The target is a DUF433 domain-containing protein from Planctomycetia.

Target sequence: MTEATPEYVTQTSEGACRIAGTRVSLDSIVHAYWDGRMPEAIAADFPTLSVEQVHGAIAFYLRNKAQIDRHIREQKTRWQSLQRESTDKHGALLKRLRESSRQPTQE

Starting binder sequence: SEFEEIIKEVKQINKDLIQKIVKKMGEPDAVEDMRKLIKLVVDLFREKNKGKITSETKEKYIRQIKKIAKLSEAARFLGDQAIEYIKAYFSSQ

Co-folded model of the target and the binder:
């Protein structure tokens, strides 16, 4: 009986990709690759991944480069929009935190 | 107390944010990542509030936050905000 070849990347119906069997997003591996990091260095930063899984993820990325590049750029725009939507509450919270930092509770 | 009210606000704002992230970005693991990140922030804030804290201890928490932030774009977004909270709360030092 022949064992099935491992799938290195799983996809959701919306195109989000993860390293199979882990919580690590393909996007995280792609960003590390864009930073010029060698696969062994990438694997050191993700303890749940083997070097094989990192190579498999990079190979998957390179085969689907145009589609994944577009996905990552679109996600960046969505994150920026989400951040803008929360700017007032976020800024107000930061101001309260800075003010609170000057009066720590004494024991 | 005002400290506990601030902790409640940190938790509430981030709960609202995580609901948007899960719904809009399809990132179901973001709930677990948010819980871990906010716990680290709150634990660090409580330690500072109880007494003098070293730069080494603060950097240990930041390193833990950065490890979580590597898991996904959602975790990175949440981790960056957690670090901003820490910087703001330590700004008087």

All structures and binding outcomes here come from computation, not from laboratory measurement.

## Trial 1: Met25Gln/Glu84Phe

Met25Gln/Glu84Phe ranks far below the starting design, which remains the baseline. Met25, in the binder's first helix, lies against target Gln75, Arg78 and Trp79; glutamine stays there but hydrogen-bonds to Gln75 and Arg78. In the fourth helix, Phe84 gives up glutamate's hydrogen bond to target His90 and leans on Leu94. Either change in polarity could be responsible.

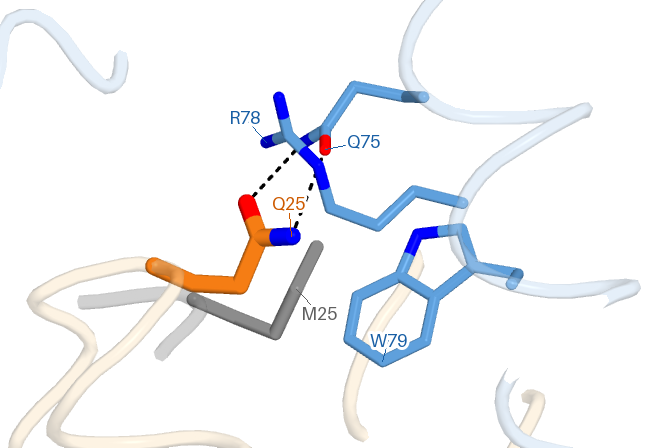
Met25Gln beside target Gln75, Arg78 and Trp79, with the old side chain gray, the new one orange and target residues blue. These views use one predicted model apiece and draw its polar contacts as dashes; some don't hold up in repeat predictions, and the text doesn't count them.

## Trial 2: Met25Gln

Alone, Met25Gln is predicted to bind more weakly than the baseline. Glutamine hydrogen-bonds to target Gln75 and keeps Trp79 but loses the packing against Arg78, suggesting that nonpolar contact is worth more here than a hydrogen bond. The smaller drop implies that Phe84 added to the previous loss.

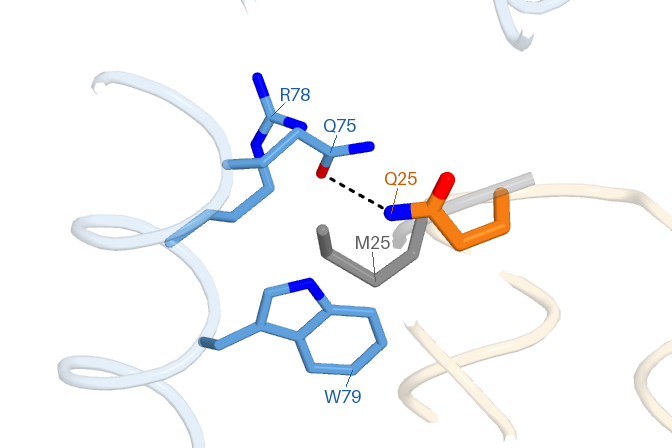
Met25Gln with target Gln75, Arg78 and Trp79.

## Trial 3: Gln81Asn/Ser91Ala

Gln81Asn/Ser91Ala scores above the starting design and becomes the baseline. The shorter amide at binder position 81 still rests on target His90, while Ala91, near the binder's C-terminus, only grazes target Arg98 and Ser101, as serine did. The contacts do not explain the gain, and neither mutation can be credited alone.

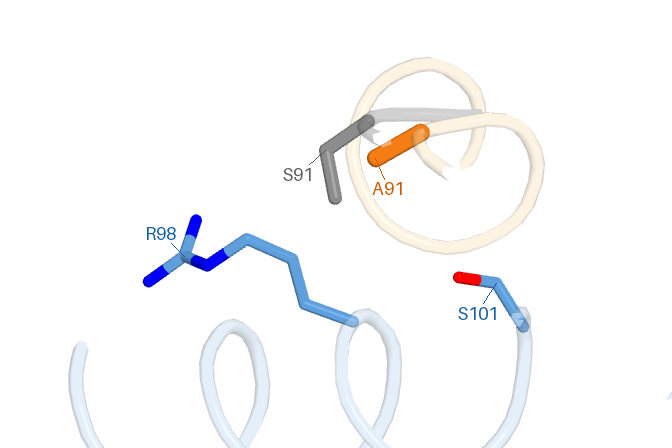
Ser91Ala near target Arg98 and Ser101.

## Trial 4: Glu73Pro

Glu73Pro is expected to enhance affinity and is carried forward. At the start of the binder's fourth helix, glutamate hydrogen-bonds to target His31 and touches Trp79. Proline gives up that bond but fits against both Asp27 and Trp79 of the target. Its compact ring suits a helix's first turn, and removing a negative charge near Asp27 may also help.

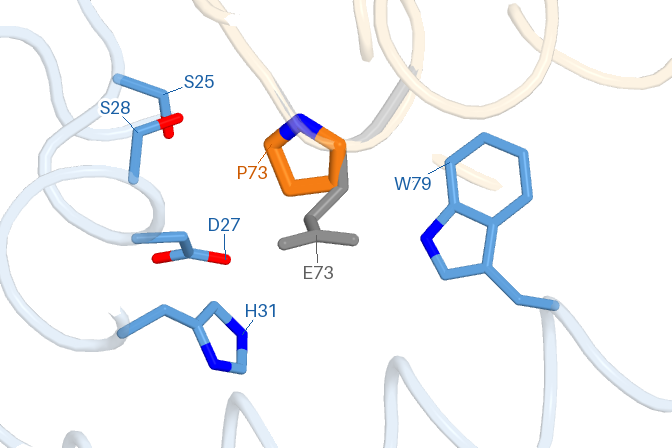
Glu73Pro among target Ser25, Asp27, Ser28, His31 and Trp79.

## Trial 5: Met25Val/Asn49Asp

The pair Met25Val/Asn49Asp ranks lower and is dropped. Valine keeps target Trp79 and hydrogen-bonds to Gln75 through its backbone, but no longer reaches Arg78. Asp49, in the binder's second helix, preserves asparagine's hydrogen bond to target Thr105 and adds some packing there. The shortened side chain at 25 is a plausible cause, though it is not isolated.

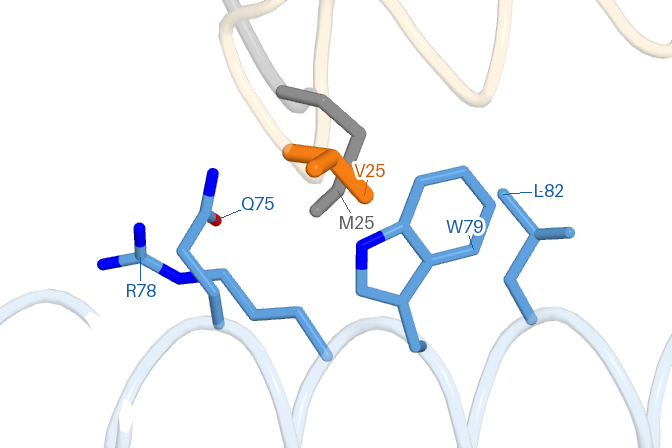
Met25Val with target Gln75, Arg78, Trp79 and Leu82.

## Trial 6: Asn81Ser

Asn81Ser is expected to be a weaker binder than the baseline. Asparagine sits against target His90, whereas serine hardly reaches it. Glutamine also made this contact, so the position seems to need enough length to meet the histidine ring.

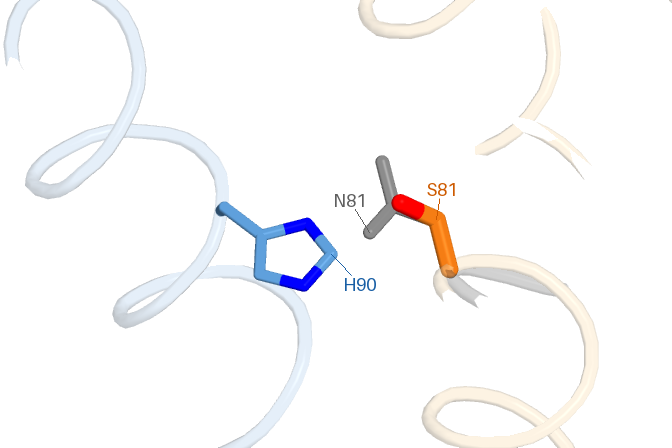
Asn81Ser beside target His90.

## Trial 7: Leu71Val

Leu71Val scores about level with the baseline and is not adopted. This residue, in the binder's third helix, keeps its main-chain hydrogen bond to the backbone of target Ser25, though it loses the one to Ser28. Since the position binds through its backbone, the side chain probably matters little.

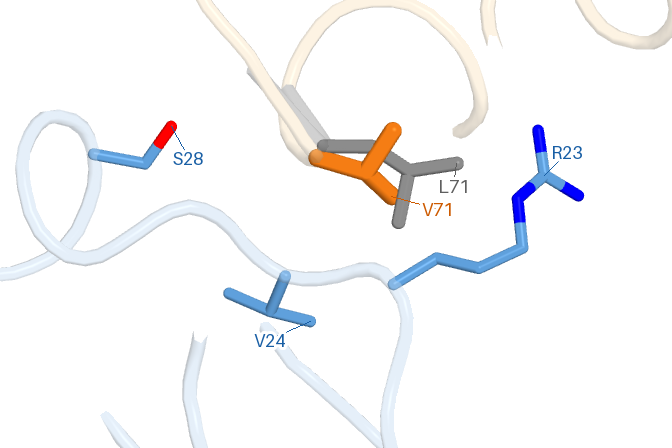
Leu71Val near target Arg23, Val24 and Ser28.

## Trial 8: Ile21Thr

With Ile21Thr, the design is predicted to bind much more weakly. Isoleucine in the binder's first helix spans target Trp79 and Leu82, while threonine reaches only Trp79. Both are beta-branched, so the likely cost is the lost nonpolar bulk and a hydroxyl placed against a hydrophobic patch.

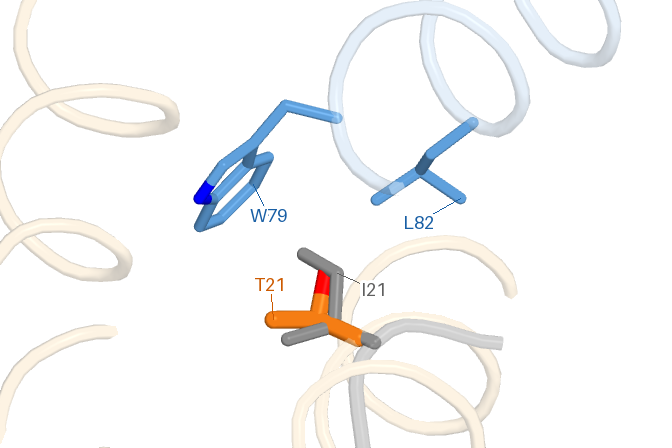
Ile21Thr against target Trp79 and Leu82.

## Trial 9: Pro73Ile

Pro73Ile ranks far lower than the baseline. Isoleucine retains target Asp27 and Trp79 and adds His31, but nearby binder Phe77 loses its contact with target Leu82. A bulkier, more mobile residue may shift the start of the helix, so touching more of the target need not mean fitting it better.

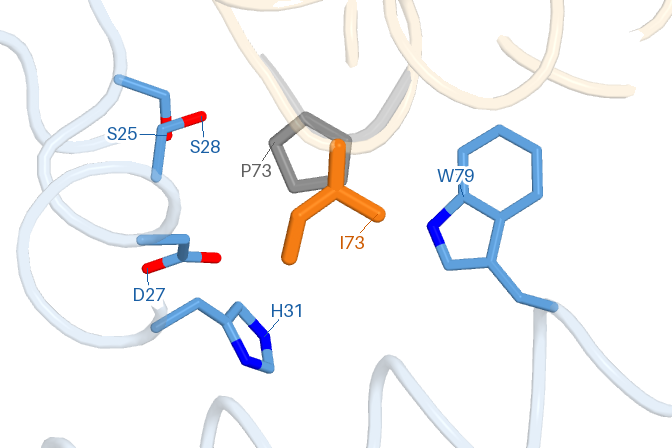
Pro73Ile among target Ser25, Asp27, Ser28, His31 and Trp79.

## Trial 10: Glu9Gln/Asp16Met

Glu9Gln/Asp16Met leaves predicted affinity essentially unchanged, and the baseline stays. Both sit in the binder's first helix. Gln9 still touches target Leu93, but the salt bridge to Arg96 becomes a neutral hydrogen bond; Met16 settles against target Lys89, which aspartate only brushed. The effects may cancel, or both may be small.

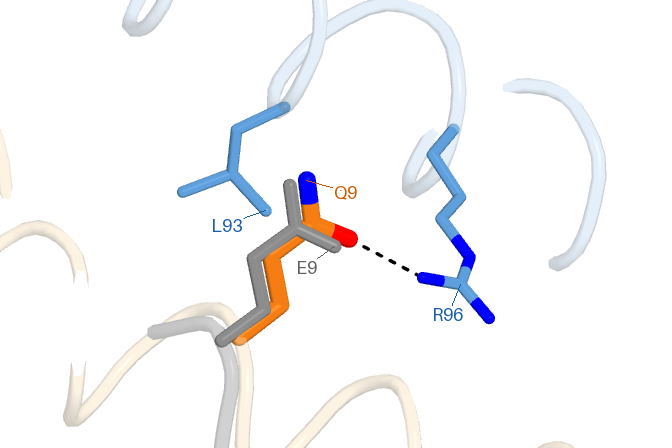
Glu9Gln with target Leu93 and Arg96.

## Trial 11: Pro28Lys/Ser92Asn

Pro28Lys/Ser92Asn is predicted to bind more tightly and becomes the baseline. Proline, at the start of the binder's second helix, simply rests on target Glu14. Lysine adds a salt bridge and a backbone hydrogen bond to that residue. At the binder's C-terminus, Asn92 keeps serine's hydrogen bond to the backbone of target Ser101 and extends to Arg102. Both changes are chemically sensible, but their shares cannot be separated.

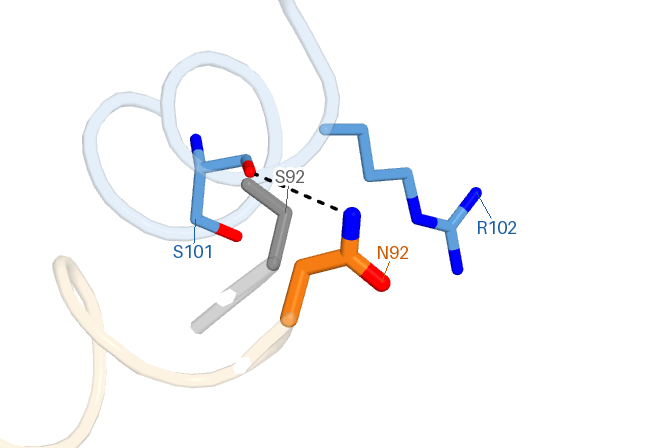
Ser92Asn beside target Ser101 and Arg102.

## Trial 12: Glu27Asp/Asn92His

Glu27Asp/Asn92His scores below the baseline. In the loop after the binder's first helix, Glu27 forms a salt bridge with target Arg18 and a backbone hydrogen bond to Glu14; the shorter aspartate holds neither. His92 trades the hydrogen bond to target Ser101 for one to Arg102. The lost loop contacts look the likelier cause, though histidine may contribute.

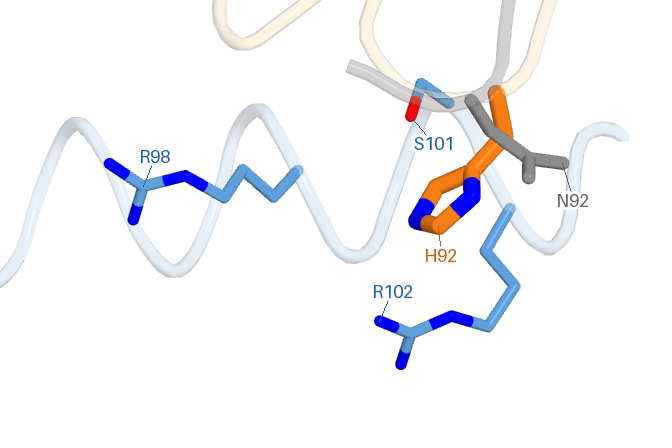
Asn92His with target Arg98, Ser101 and Arg102.

## Trial 13: Met25Leu

Met25Leu is expected to reduce affinity sharply. Leucine touches target Arg78 and Trp79 just as methionine does, so its own contacts do not explain the drop, although binder Lys24 loses its backbone hydrogen bond to Arg78. Taken with glutamine and valine, this suggests the site prefers a side chain that is both nonpolar and unbranched.

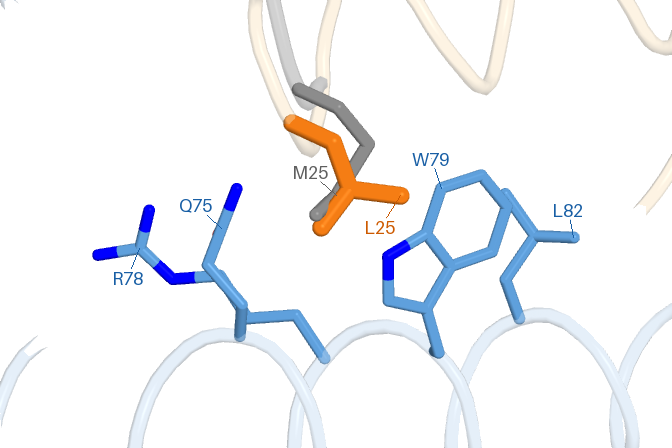
Met25Leu with target Gln75, Arg78, Trp79 and Leu82.

## Trial 14: Asn49Ala

The Asn49Ala design ranks lower. Binder Asn49 has no persistent target contact in the current baseline, and alanine only skims target Thr105. Farther away, binder Lys24 loses its hydrogen bond to target Arg78, and Lys28 its packing on Glu14. Nothing local accounts for the result.

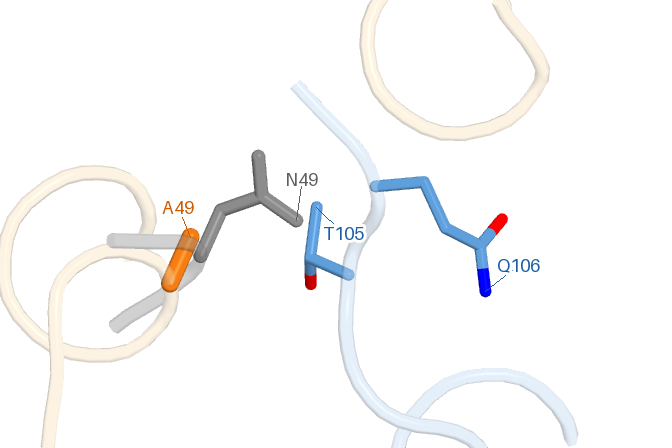
Asn49Ala near target Thr105 and Gln106.

## Trial 15: Glu84Met

Glu84Met is predicted to weaken binding. Methionine stays against target His90 and reaches Leu94, but cannot make glutamate's hydrogen bond to the histidine; binder Asn81 also slips off that ring. Phenylalanine made a similar trade, so a polar partner for His90 appears more valuable than extra hydrophobic contact.

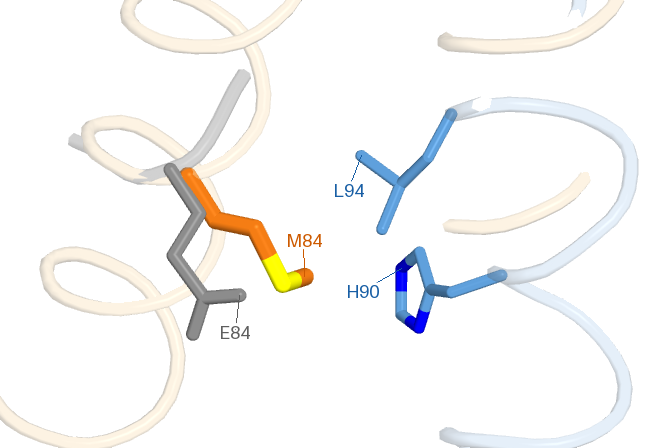
Glu84Met with target His90 and Leu94.

## Trial 16: Ser1Thr/Ala74Asn

Ser1Thr/Ala74Asn is expected to be a weaker binder. The binder's first residue stays clear of the target either way. Position 74, in the fourth helix, touches target Trp79 as either alanine or asparagine, but the larger, polar amide may suit that ring less well. Binder Lys28 also loses its salt bridge to target Glu14.

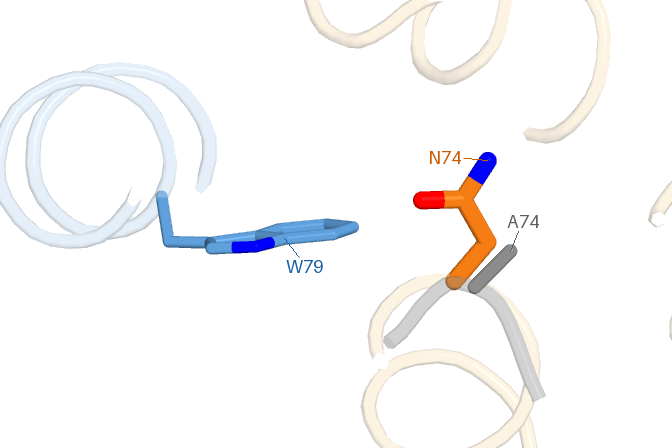
Ala74Asn against target Trp79.

## Trial 17: Met25Gln/Asp29Glu

Met25Gln/Asp29Glu scores far below the baseline. Gln25 keeps target Trp79 but replaces packing on Arg78 with a hydrogen bond. In the binder's second helix, lengthening Asp29 to glutamate breaks the salt bridge to target Arg18 despite preserving the charge. Glutamine alone cost less on an earlier baseline, so the broken bridge probably adds to the loss.

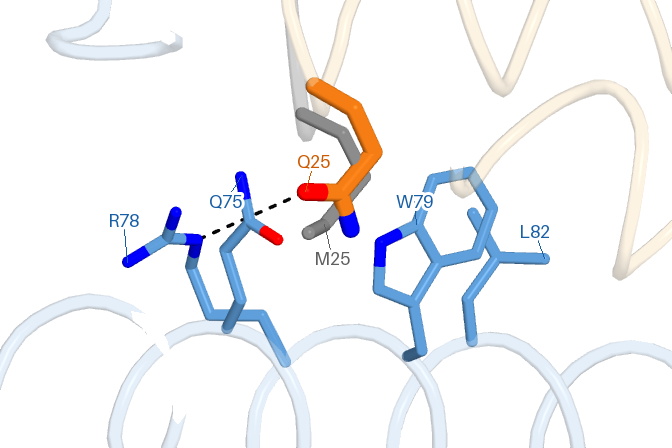
Met25Gln with target Gln75, Arg78, Trp79 and Leu82.

## Trial 18: Asn49Thr/Tyr85Trp

Asn49Thr/Tyr85Trp is expected to reduce affinity. Binder position 49 remains without a lasting target contact. Trp85, in the fourth helix, covers target His90, Leu93, Leu94 and Leu97 as tyrosine does and adds a hydrogen bond to His90, but binder Ala88 loses target Leu94. The larger ring may crowd the site, although replacing Asn49 alone was also unfavorable.

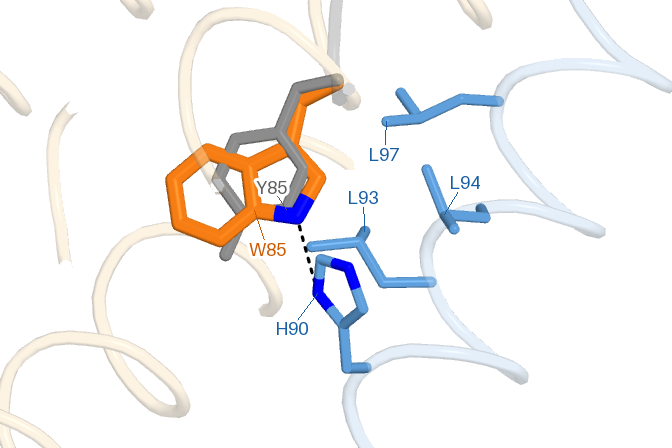
Tyr85Trp among target His90, Leu93, Leu94 and Leu97.

## Trial 19: Glu27Tyr

Glu27Tyr ranks below the baseline. Tyrosine finds target Trp79 but abandons the salt bridge to Arg18 and the backbone hydrogen bond to Glu14. Aspartate lost the same interactions, suggesting that this binder loop needs both glutamate's charge and its reach.

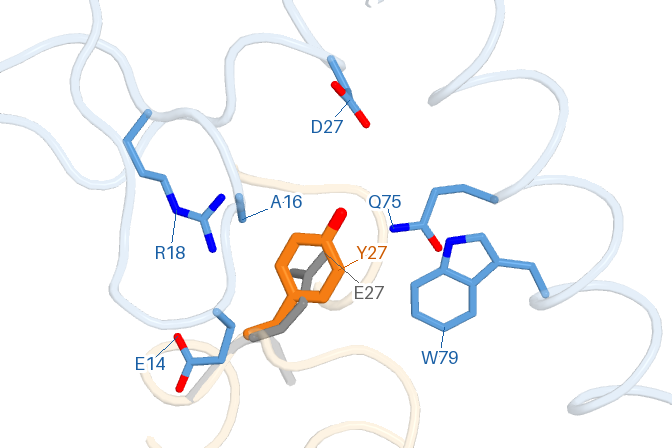
Glu27Tyr with target Glu14, Ala16, Arg18, Asp27, Gln75 and Trp79.

## The overall best design

The trial 11 design, carrying Pro28Lys/Glu73Pro/Gln81Asn/Ser91Ala/Ser92Asn, ranks highest. It scores far above the start, and its interface is confidently predicted.

Final sequence: SEFEEIIKEVKQINKDLIQKIVKKMGEKDAVEDMRKLIKLVVDLFREKNKGKITSETKEKYIRQIKKIAKLSPAARFLGDNAIEYIKAYFANQ

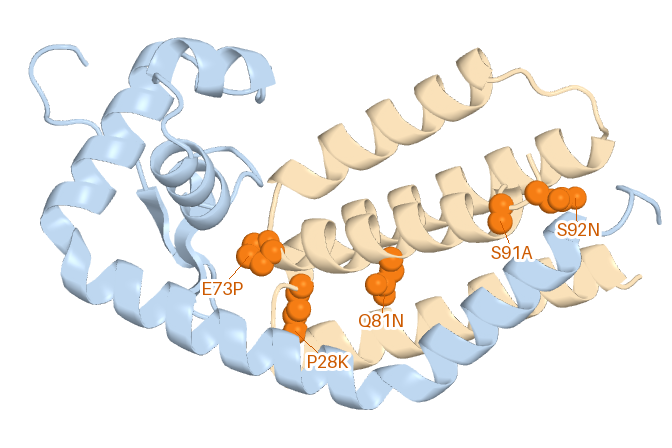
The whole final complex, with the target pale blue, the binder pale orange and side chains that differ from the start as orange spheres.

## What this target wants

The predictions favor well-fitted nonpolar side chains along the target's C-terminal helical stretch. Around target Trp79 and Leu82, the binder uses Ile21, unbranched Met25, compact Pro73 and Ala74, and aromatic Phe77. Farther along, binder Tyr85 covers target Leu93, Leu94 and Leu97, supported by Val10, Ile13, Phe45, Ala88 and Tyr89.

Polar contacts are favored where their length matches the site. Target His90 suits binder Asn81 and Glu84, and target Arg18 suits binder Glu27 and Asp29. Binder Lys28, pairing with target Glu14, and Asn92, bonding to the backbone of target Ser101, are favored as a pair. Binder position 71 works through its main chain and tolerates valine.

The predictions argue against polar residues at binder positions 21, 25 and probably 74, branched ones at 25 and 73, and hydrophobic ones at 84. They also disfavor shrinking Asn81 to serine, replacing Asn49, and treating aspartate and glutamate as interchangeable near target Arg18.